# Edits to a minibinder against a Ralstonia TPR protein

The target was a TPR end-of-group domain-containing protein from Ralstonia, possibly a single domain of it.

Target sequence: MFDDAIAEMQTAVTLSGRSTEALTGLAQTYAAADMRAAMQQIVDALENTSEKHYVHPYNMARVFGSLGDQEQTFGWLEKAYDEHSPDFIELRTEPTFDSVRSDPRFSALLSRVGFNQI

Starting binder: SSYSAAEEFILELLVQFDAENIYKIVKKHMKKGIFSDEFKIELKKLAKENPGHKVLKRLAKLI

Predicted starting complex, target first:
Amino acid sequence: MFDDAIAEMQTAVTLSGRSTEALTGLAQTYAAADMRAAMQQIVDALENTSEKHYVHPYNMARVFGSLGDQEQTFGWLEKAYDEHSPDFIELRTEPTFDSVRSDPRFSALLSRVGFNQI
Amino acid sequence: SSYSAAEEFILELLVQFDAENIYKIVKKHMKKGIFSDEFKIELKKLAKENPGHKVLKRLAKLI
């Protein structure tokens, strides 16, 4: 998905005559992709230790939500749900999940935790 | 705070976990310039507040 976004932004830069807006968008896309790679490398490093207490599923979901990574976001949200995280009281309003609110899995999760039943 | 949720999480991990593999990952990505000035300021502050922490000290010297 990021490779496709990079290609689209490179095309936009070319078609726009290298506008400041297009160049800024390309730089932001590259920065987001590299931050996601860094986070994945850190998660992999943590999984290779016995110190699992450093990984909080709800907070990991917030991190990947802020990075626009829908699959990682829902993977971590399901783990937080299975662990009965008290942080779910904030799920509906948490801004880091703005990138995934339109995904049917988000409204399904809200229903499972009781927000949509009110 | 001006730094992102990902940067906040990394700072928390660095404080809690003084490990060479985390140092190498953070160092590599600091060389690529993805971390904000606010992140670097907080990293230096944490290194001063935790003088026995090897990874924080080494990362702060790279800034």

The structures and binding effects described here, however plausible, were computed and not measured.

## Glu7→Gly, Ile10→Ala and Leu13→Lys

The first mutant changed three residues in the binder's first helix. Glu7 had rested against target Met35, Ile10 against target Met39 and Ile42, and Leu13 against target Leu46. Introducing the edits was predicted to lower binding sharply, and the starting design remained the running best. No reliable pose emerged. Removing side-chain bulk and placing a charge against a hydrophobic surface probably both hurt, although their effects were not separated.

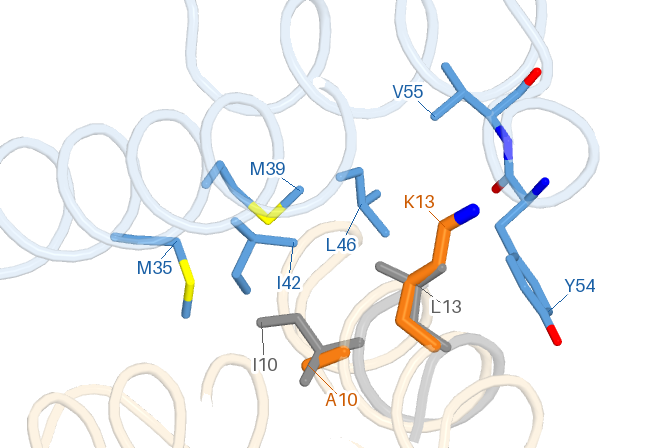
Leu13→Lys and Ile10→Ala overlaid on the earlier pose near target Met39, Ile42 and Leu46, with old side chains gray, new ones orange and target residues blue. Here and below, any dashes link polar atoms that lie close in one sampled model; the description keeps to bonds found in a majority of the models.

## Ile25→Thr

Ile25, in the binder's second helix, had packed against target Gln41 and Ile42. The Ile25→Thr mutant underperformed the running best in predicted binding and could not be placed with confidence. Threonine keeps isoleucine's branching but is smaller and polar, so it likely covered target Ile42 less well.

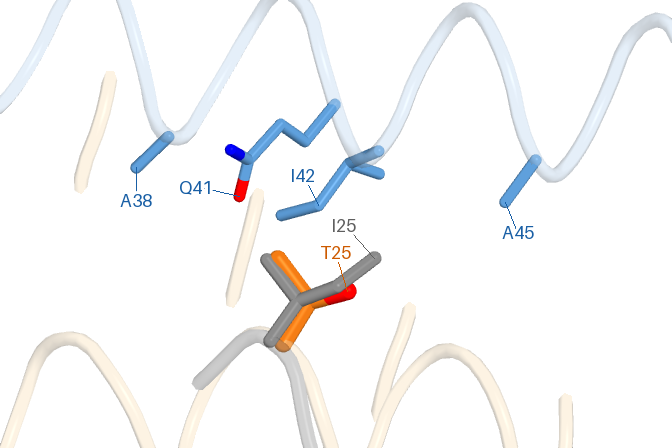
Ile25→Thr beside target Ala38, Gln41 and Ile42.

## Ala5→Ser and Ile22→Tyr

Ala5, in the first helix, had grazed target Val63 and Ser66, while Ile22, in the second, had grazed target Ile42 and Ala45. With both edits, the binder was predicted to rank far below the running best. Its pose was uncertain. A large tyrosine ring may have crowded the interface, but the serine could also have contributed.

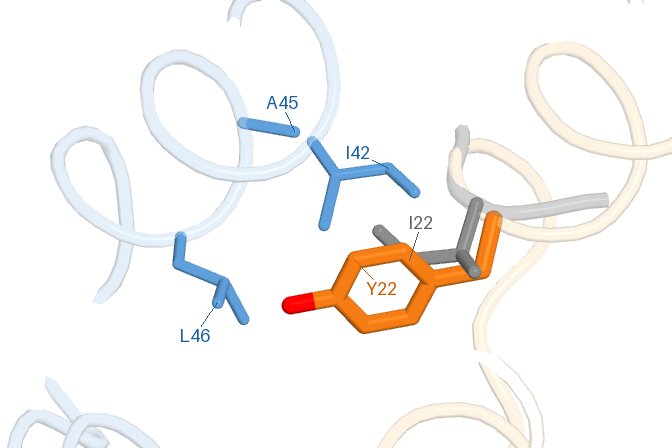
Ile22→Tyr overlaid on the earlier pose near target Ile42, Ala45 and Leu46.

## Ala6→Ile

Ala6, in the first helix, had sat against target Met35 and Met39. Introducing Ala6→Ile lowered predicted binding, and no dependable pose was found. The space beside these methionines probably accommodated a methyl group more easily than a bulky, branched side chain.

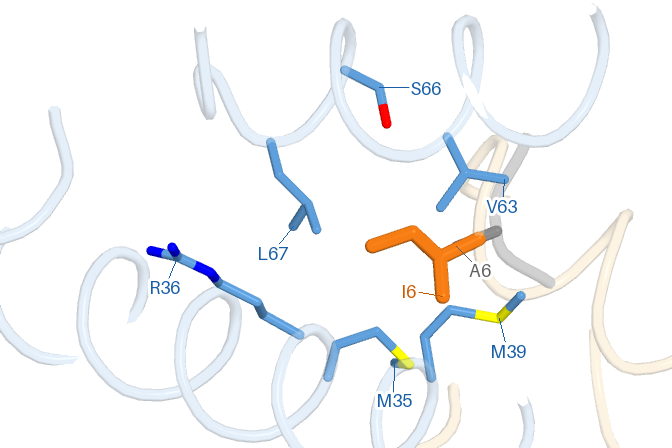
Ala6→Ile beside target Met35, Met39 and Val63.

## Ile34→Leu

Binder Ile34, in the loop after the second helix, had packed against target Asp34 and Met35. The Ile34→Leu mutant outperformed the running best in predicted binding and replaced it. Leucine touched the same residues, so the contacts did not explain the gain. Moving the branch farther from the backbone may have allowed an easier fit with no loss of hydrophobicity.

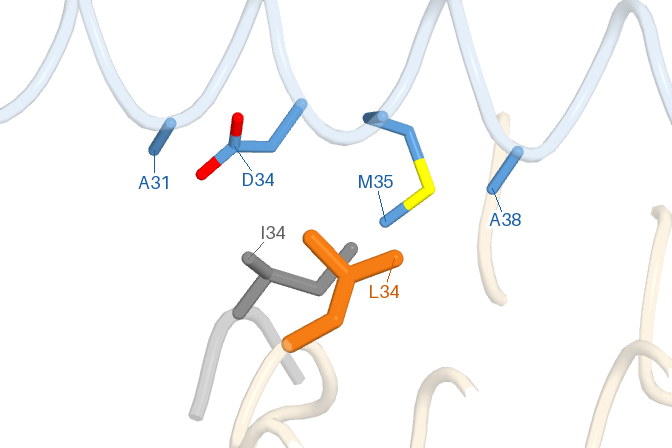
Ile34→Leu beside target Ala31, Asp34 and Met35.

## His29→Arg

His29, in the second helix, had touched target Ala38 and hydrogen-bonded to target Gln41. With His29→Arg, the binder was expected to rank far below the running best. The modelling did not settle on a pose. Arginine can also donate hydrogen bonds, and the cause of its poor showing in this sequence was unclear.

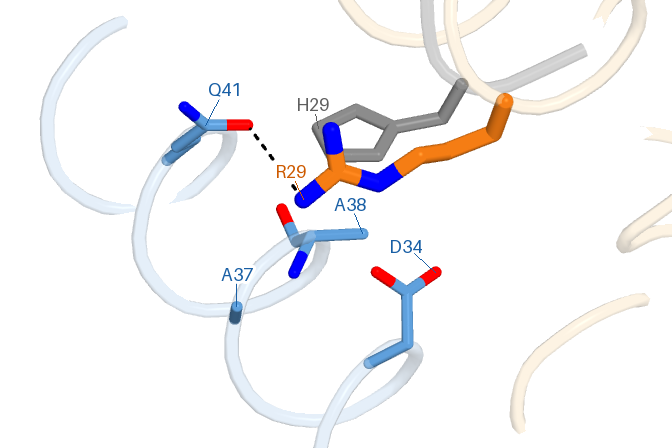
His29→Arg beside target Asp34, Ala38 and Gln41.

## Ala5→Met and Ile25→Leu

Binder Ala5 had made only light contact with target Val63 and Ser66, and binder Ile25 had lain against target Gln41 and Ile42. Introducing both edits left predicted binding about the same, and neither was kept. Met5 reached target Arg62, Val63 and Thr96, while Leu25 preserved the isoleucine's contacts. A hydrophobic residue of equal size therefore seemed acceptable at position 25, and the methionine's added reach brought no net benefit in this pairing.

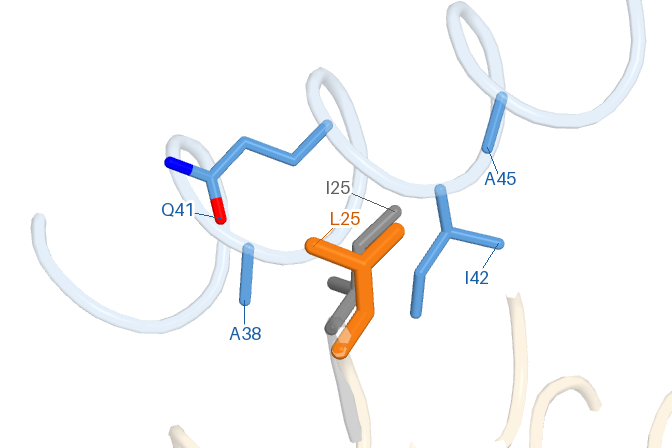
Ile25→Leu beside target Ala38, Gln41 and Ile42.

## Leu34→Asn

The binder's loop residue Leu34 had rested on target Asp34 and Met35. In predicted binding, the Leu34→Asn mutant fell far short of the running best, and it had no credible pose. Asparagine resembles leucine in shape but ends in a polar amide, which suggested that this position depended on nonpolar contact with target Met35.

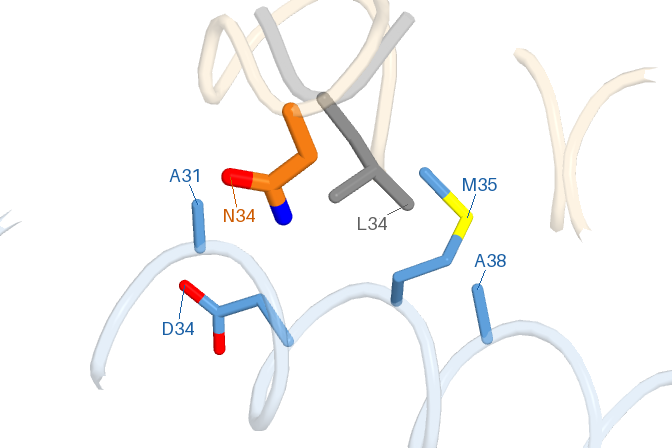
Leu34→Asn beside target Ala31, Asp34 and Met35.

## Glu7→Val and Phe9→Tyr

In the first helix, Glu7 had brushed target Met35, and Phe9 had packed against target Met39, Met60 and Val63. With these edits, the binder was predicted to rank far below the running best. Its placement was unresolved. The tyrosine hydroxyl may have been buried without a partner, and valine may have weakened the helix, but neither edit was tested alone.

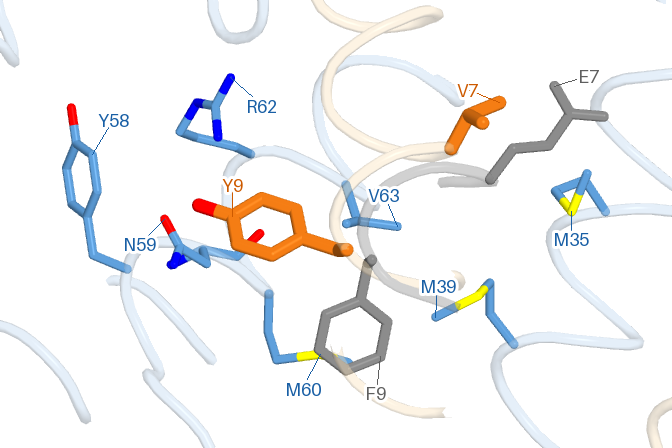
Phe9→Tyr and Glu7→Val overlaid on the earlier pose near target Met35, Met39, Met60 and Val63.

## Ala5→Pro

Ala5, near the start of the first helix, had lain just within reach of target Val63 and Ser66. Introducing Ala5→Pro raised predicted binding, and this mutant became the running best. Pro5 packed against target Ser66 and Thr96. Proline is often tolerated in a helix's first turn, where its ring may have stiffened the backbone while supplying a compact contact surface.

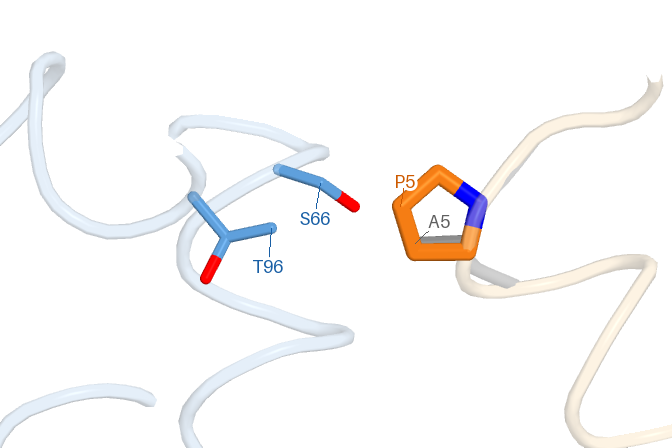
Ala5→Pro beside target Ser66 and Thr96.

## Pro5→Ala and His29→Tyr

Binder Pro5 had rested on target Ser66 and Thr96, and binder His29 had touched target Ala38 and hydrogen-bonded to target Gln41. The double mutant underperformed the running best in predicted binding. Tyr29 kept the histidine's contacts and also packed on target Gln41, and binder Lys32 gained a salt bridge to target Asp34. Ala5, however, only skimmed target Val63, Ser66 and Thr96. Losing the proline was the likelier cause, given its earlier benefit as a single edit.

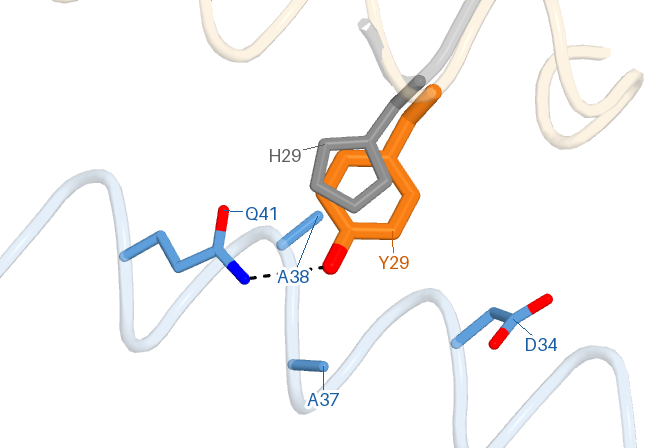
His29→Tyr beside target Asp34, Ala38 and Gln41.

## Phe9→Val, Leu13→Ile and Gln16→Glu

Along the first helix, Phe9 had contacted target Met39, Met60 and Val63, and Leu13 had contacted target Leu46. Gln16 had no steady partner in the running best. With these edits, the binder was predicted to rank above the running best, and all three were carried forward.

Val9 packed against target Asn59 and Val63, Ile13 met target Ile42 as well as Leu46, and Glu16 grazed target Tyr54. Binder Ile22 also gained contact with target Leu46. A smaller residue at position 9 may have let the helices settle more snugly, although no single edit could be credited.

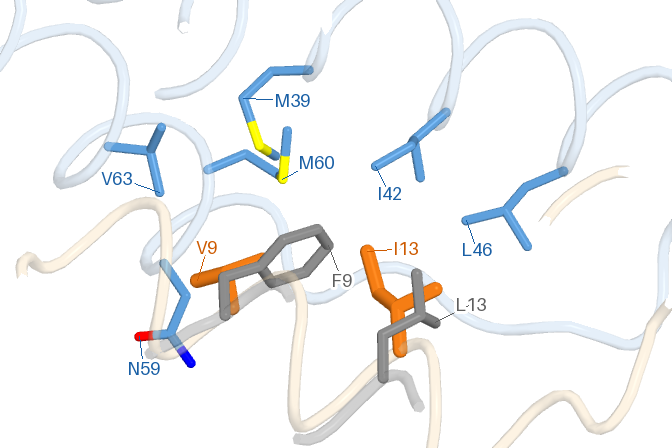
Phe9→Val and Leu13→Ile beside target Ile42, Leu46, Asn59 and Val63.

## Glu7→Leu and Ile25→Val

Binder Glu7 had lightly touched target Met35, and binder Ile25 had packed against target Gln41 and Ile42. Introducing the pair greatly lowered predicted binding and left the pose undetermined. Valine, like threonine, may have been too short for position 25. However, every mutant that replaced Glu7 also fared poorly, so the loss could have come from either edit.

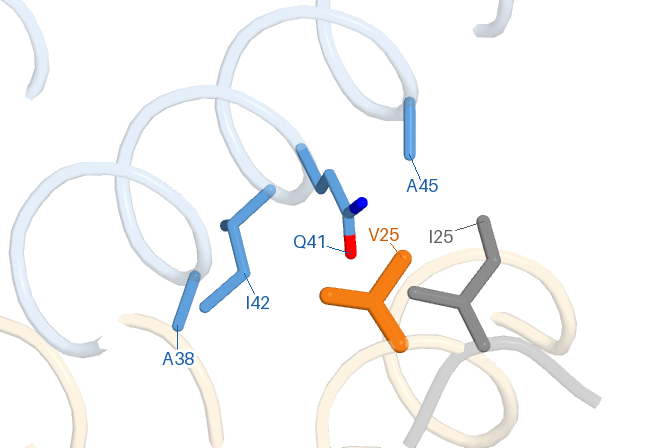
Ile25→Val beside target Ala38, Gln41 and Ile42.

## Tyr3→Leu and His29→Arg

Tyr3, in the binder's N-terminal loop, had made no lasting target contact. His29 had still touched target Ala38 and hydrogen-bonded to target Gln41. This mutant outperformed the running best in predicted binding and took its place.

Leu3 likewise had no steady contact, whereas Arg29 kept the histidine's interactions and added a salt bridge to target Asp34. Binder Lys32 paired with the same aspartate, binder Ile25 gained contact with target Ala38, and binder Ile22 shifted from target Leu46 to Ile42. Charge pairing plausibly helped. Because His29→Arg alone had fared badly earlier, any benefit apparently depended on Leu3 or on the edits adopted in between.

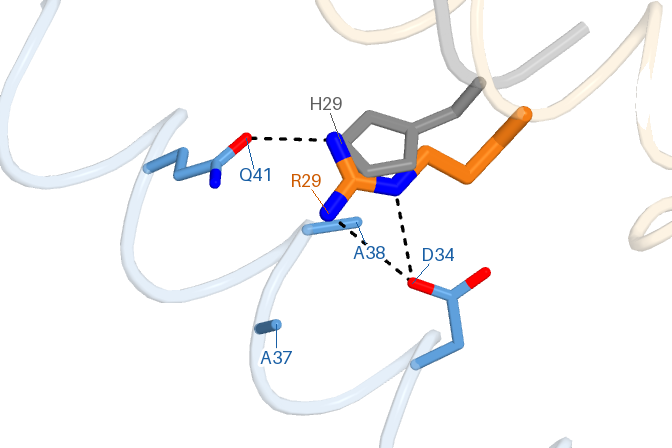
His29→Arg beside target Asp34, Ala38 and Gln41.

## Glu12→Ser, Gly52→Glu and His53→Asn

Glu12, in the first helix, had grazed target Asn59, while the binder's loop residues Gly52 and His53 had no steady target contact. With these edits, the binder was expected to rank far below the running best. No trustworthy pose resulted. So little direct contact was at stake that an effect on the binder's fold seemed possible, since serine favors helices less than glutamate does and glycine permits unusual loop geometry.

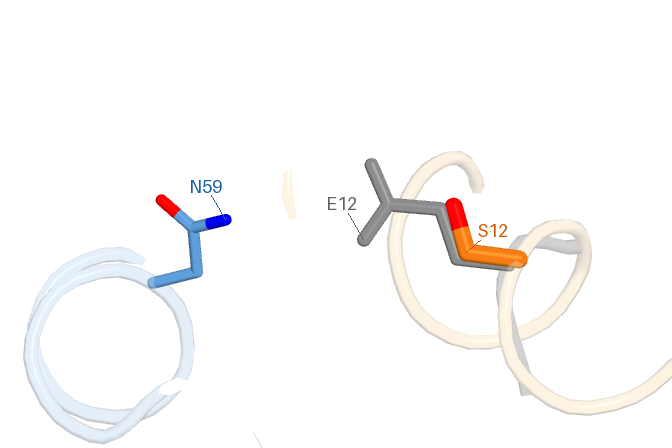
Glu12→Ser overlaid on the earlier pose near target Asn59.

## Leu14→Val and Asn21→Ser

Leu14, in the first helix, had no regular target partner, and Asn21, in the second, had packed against target Ala45. Introducing both edits lowered predicted binding substantially. Neither new residue touched the target steadily, and the pose shifted. Binder Pro5, Val9 and Ile22 lost their contacts with target Ser66, Asn59 and Ile42, respectively. The shorter serine may have removed an anchor, and valine may have altered the binder's internal packing.

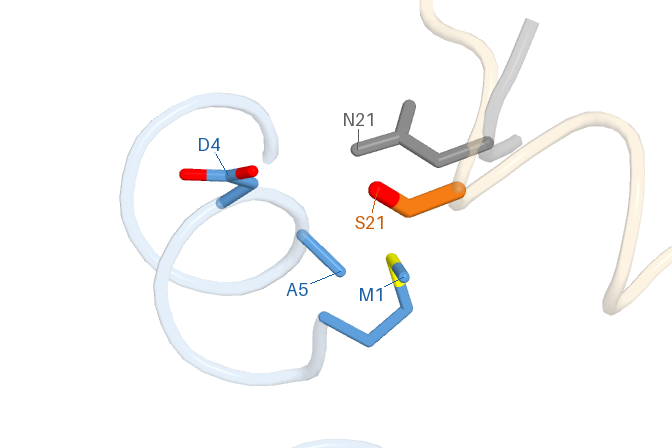
Asn21→Ser with the old binder overlaid on the new pose, near target Met1, Asp4 and Ala5.

## Glu12→Ser, Ala19→Ile and Lys31→Glu

Binder Glu12 had made slight contact with target Asn59. Ala19, in the loop between the first two helices, and Lys31, in the second helix, had no consistent target contact. The mutant trailed the running best by a wide margin in predicted binding and could not be positioned reliably. The contacts offered little explanation. Glu12→Ser had now appeared in two poor mutants, which cast suspicion on it without isolating it.

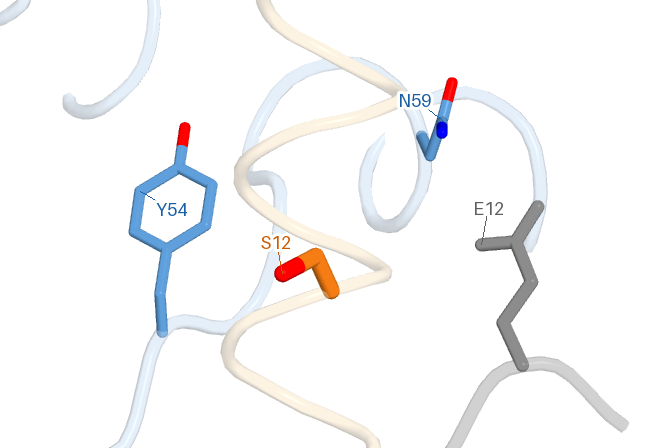
Glu12→Ser overlaid on the earlier pose near target Tyr54 and Asn59.

## Asn21→Ser

Binder Asn21 had rested against target Ala45. With Asn21→Ser alone, the binder was predicted to rank far below the running best. Ser21 made only glancing contact with that alanine, probably because it lacked asparagine's reach. This edit was thus sufficient for a large predicted loss without Leu14→Val.

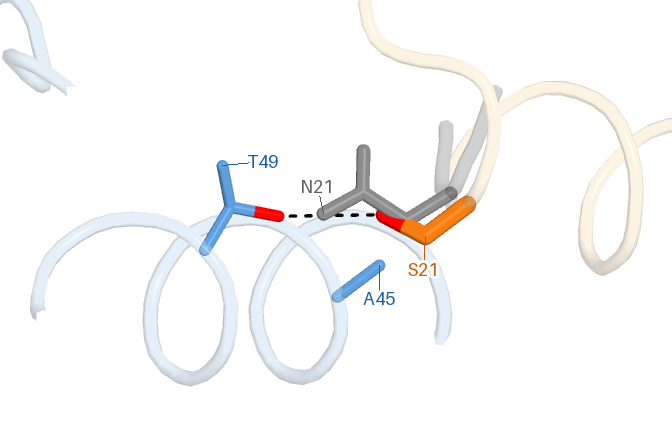
Asn21→Ser with the old binder overlaid on the new pose, near target Ala45 and Thr49.

## The final design and the target's preferences

The best design overall carried Tyr3→Leu, Ala5→Pro, Phe9→Val, Leu13→Ile, Gln16→Glu, His29→Arg and Ile34→Leu. It was predicted to bind far better than the starting design, with a confidently modelled interface.

Final binder: SSLSPAEEVILEILVEFDAENIYKIVKKRMKKGLFSDEFKIELKKLAKENPGHKVLKRLAKLI

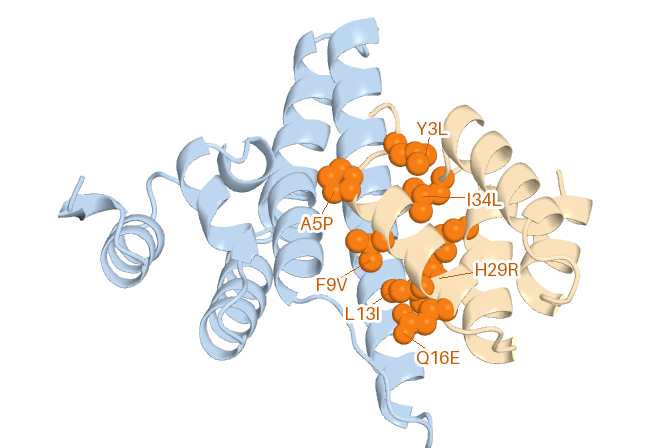
The final complex, with the target pale blue, the binder pale orange and side chains that differ from the start shown as orange spheres.

The predictions favored nonpolar side chains of suitable size across the target's helical face. In the first helix, binder Pro5 met target Val63 and Ser66, a small Ala6 met target Met35, and Val9, Ile10 and Ile13 together covered target Met39, Ile42, Leu46, Asn59 and Val63. Binder Phe17 lay against target Leu46 and His53, binder Ile22 and Ile25 converged on target Ile42, and binder Leu34 and Phe35 covered target Met35. Position 25 appeared to need the bulk of isoleucine or leucine, and position 34 did best with leucine.

Polar residues completed the modelled interface. Binder Asn21 rested on target Ala45, and binder Glu8 formed a salt bridge with target Arg62. Binder Arg29 and Lys32 paired with target Asp34, and Arg29 also hydrogen-bonded to target Gln41, although this arginine was favored only alongside other edits.

The single edits argued for avoiding bulk at binder position 6, serine at 21, and small or polar replacements at 25 and 34. Less certainly, since the evidence came from combined edits, the predictions also favored keeping binder Glu7 and Glu12, retaining hydrophobic bulk at 10 and 13, and avoiding tyrosine at 9 and 22.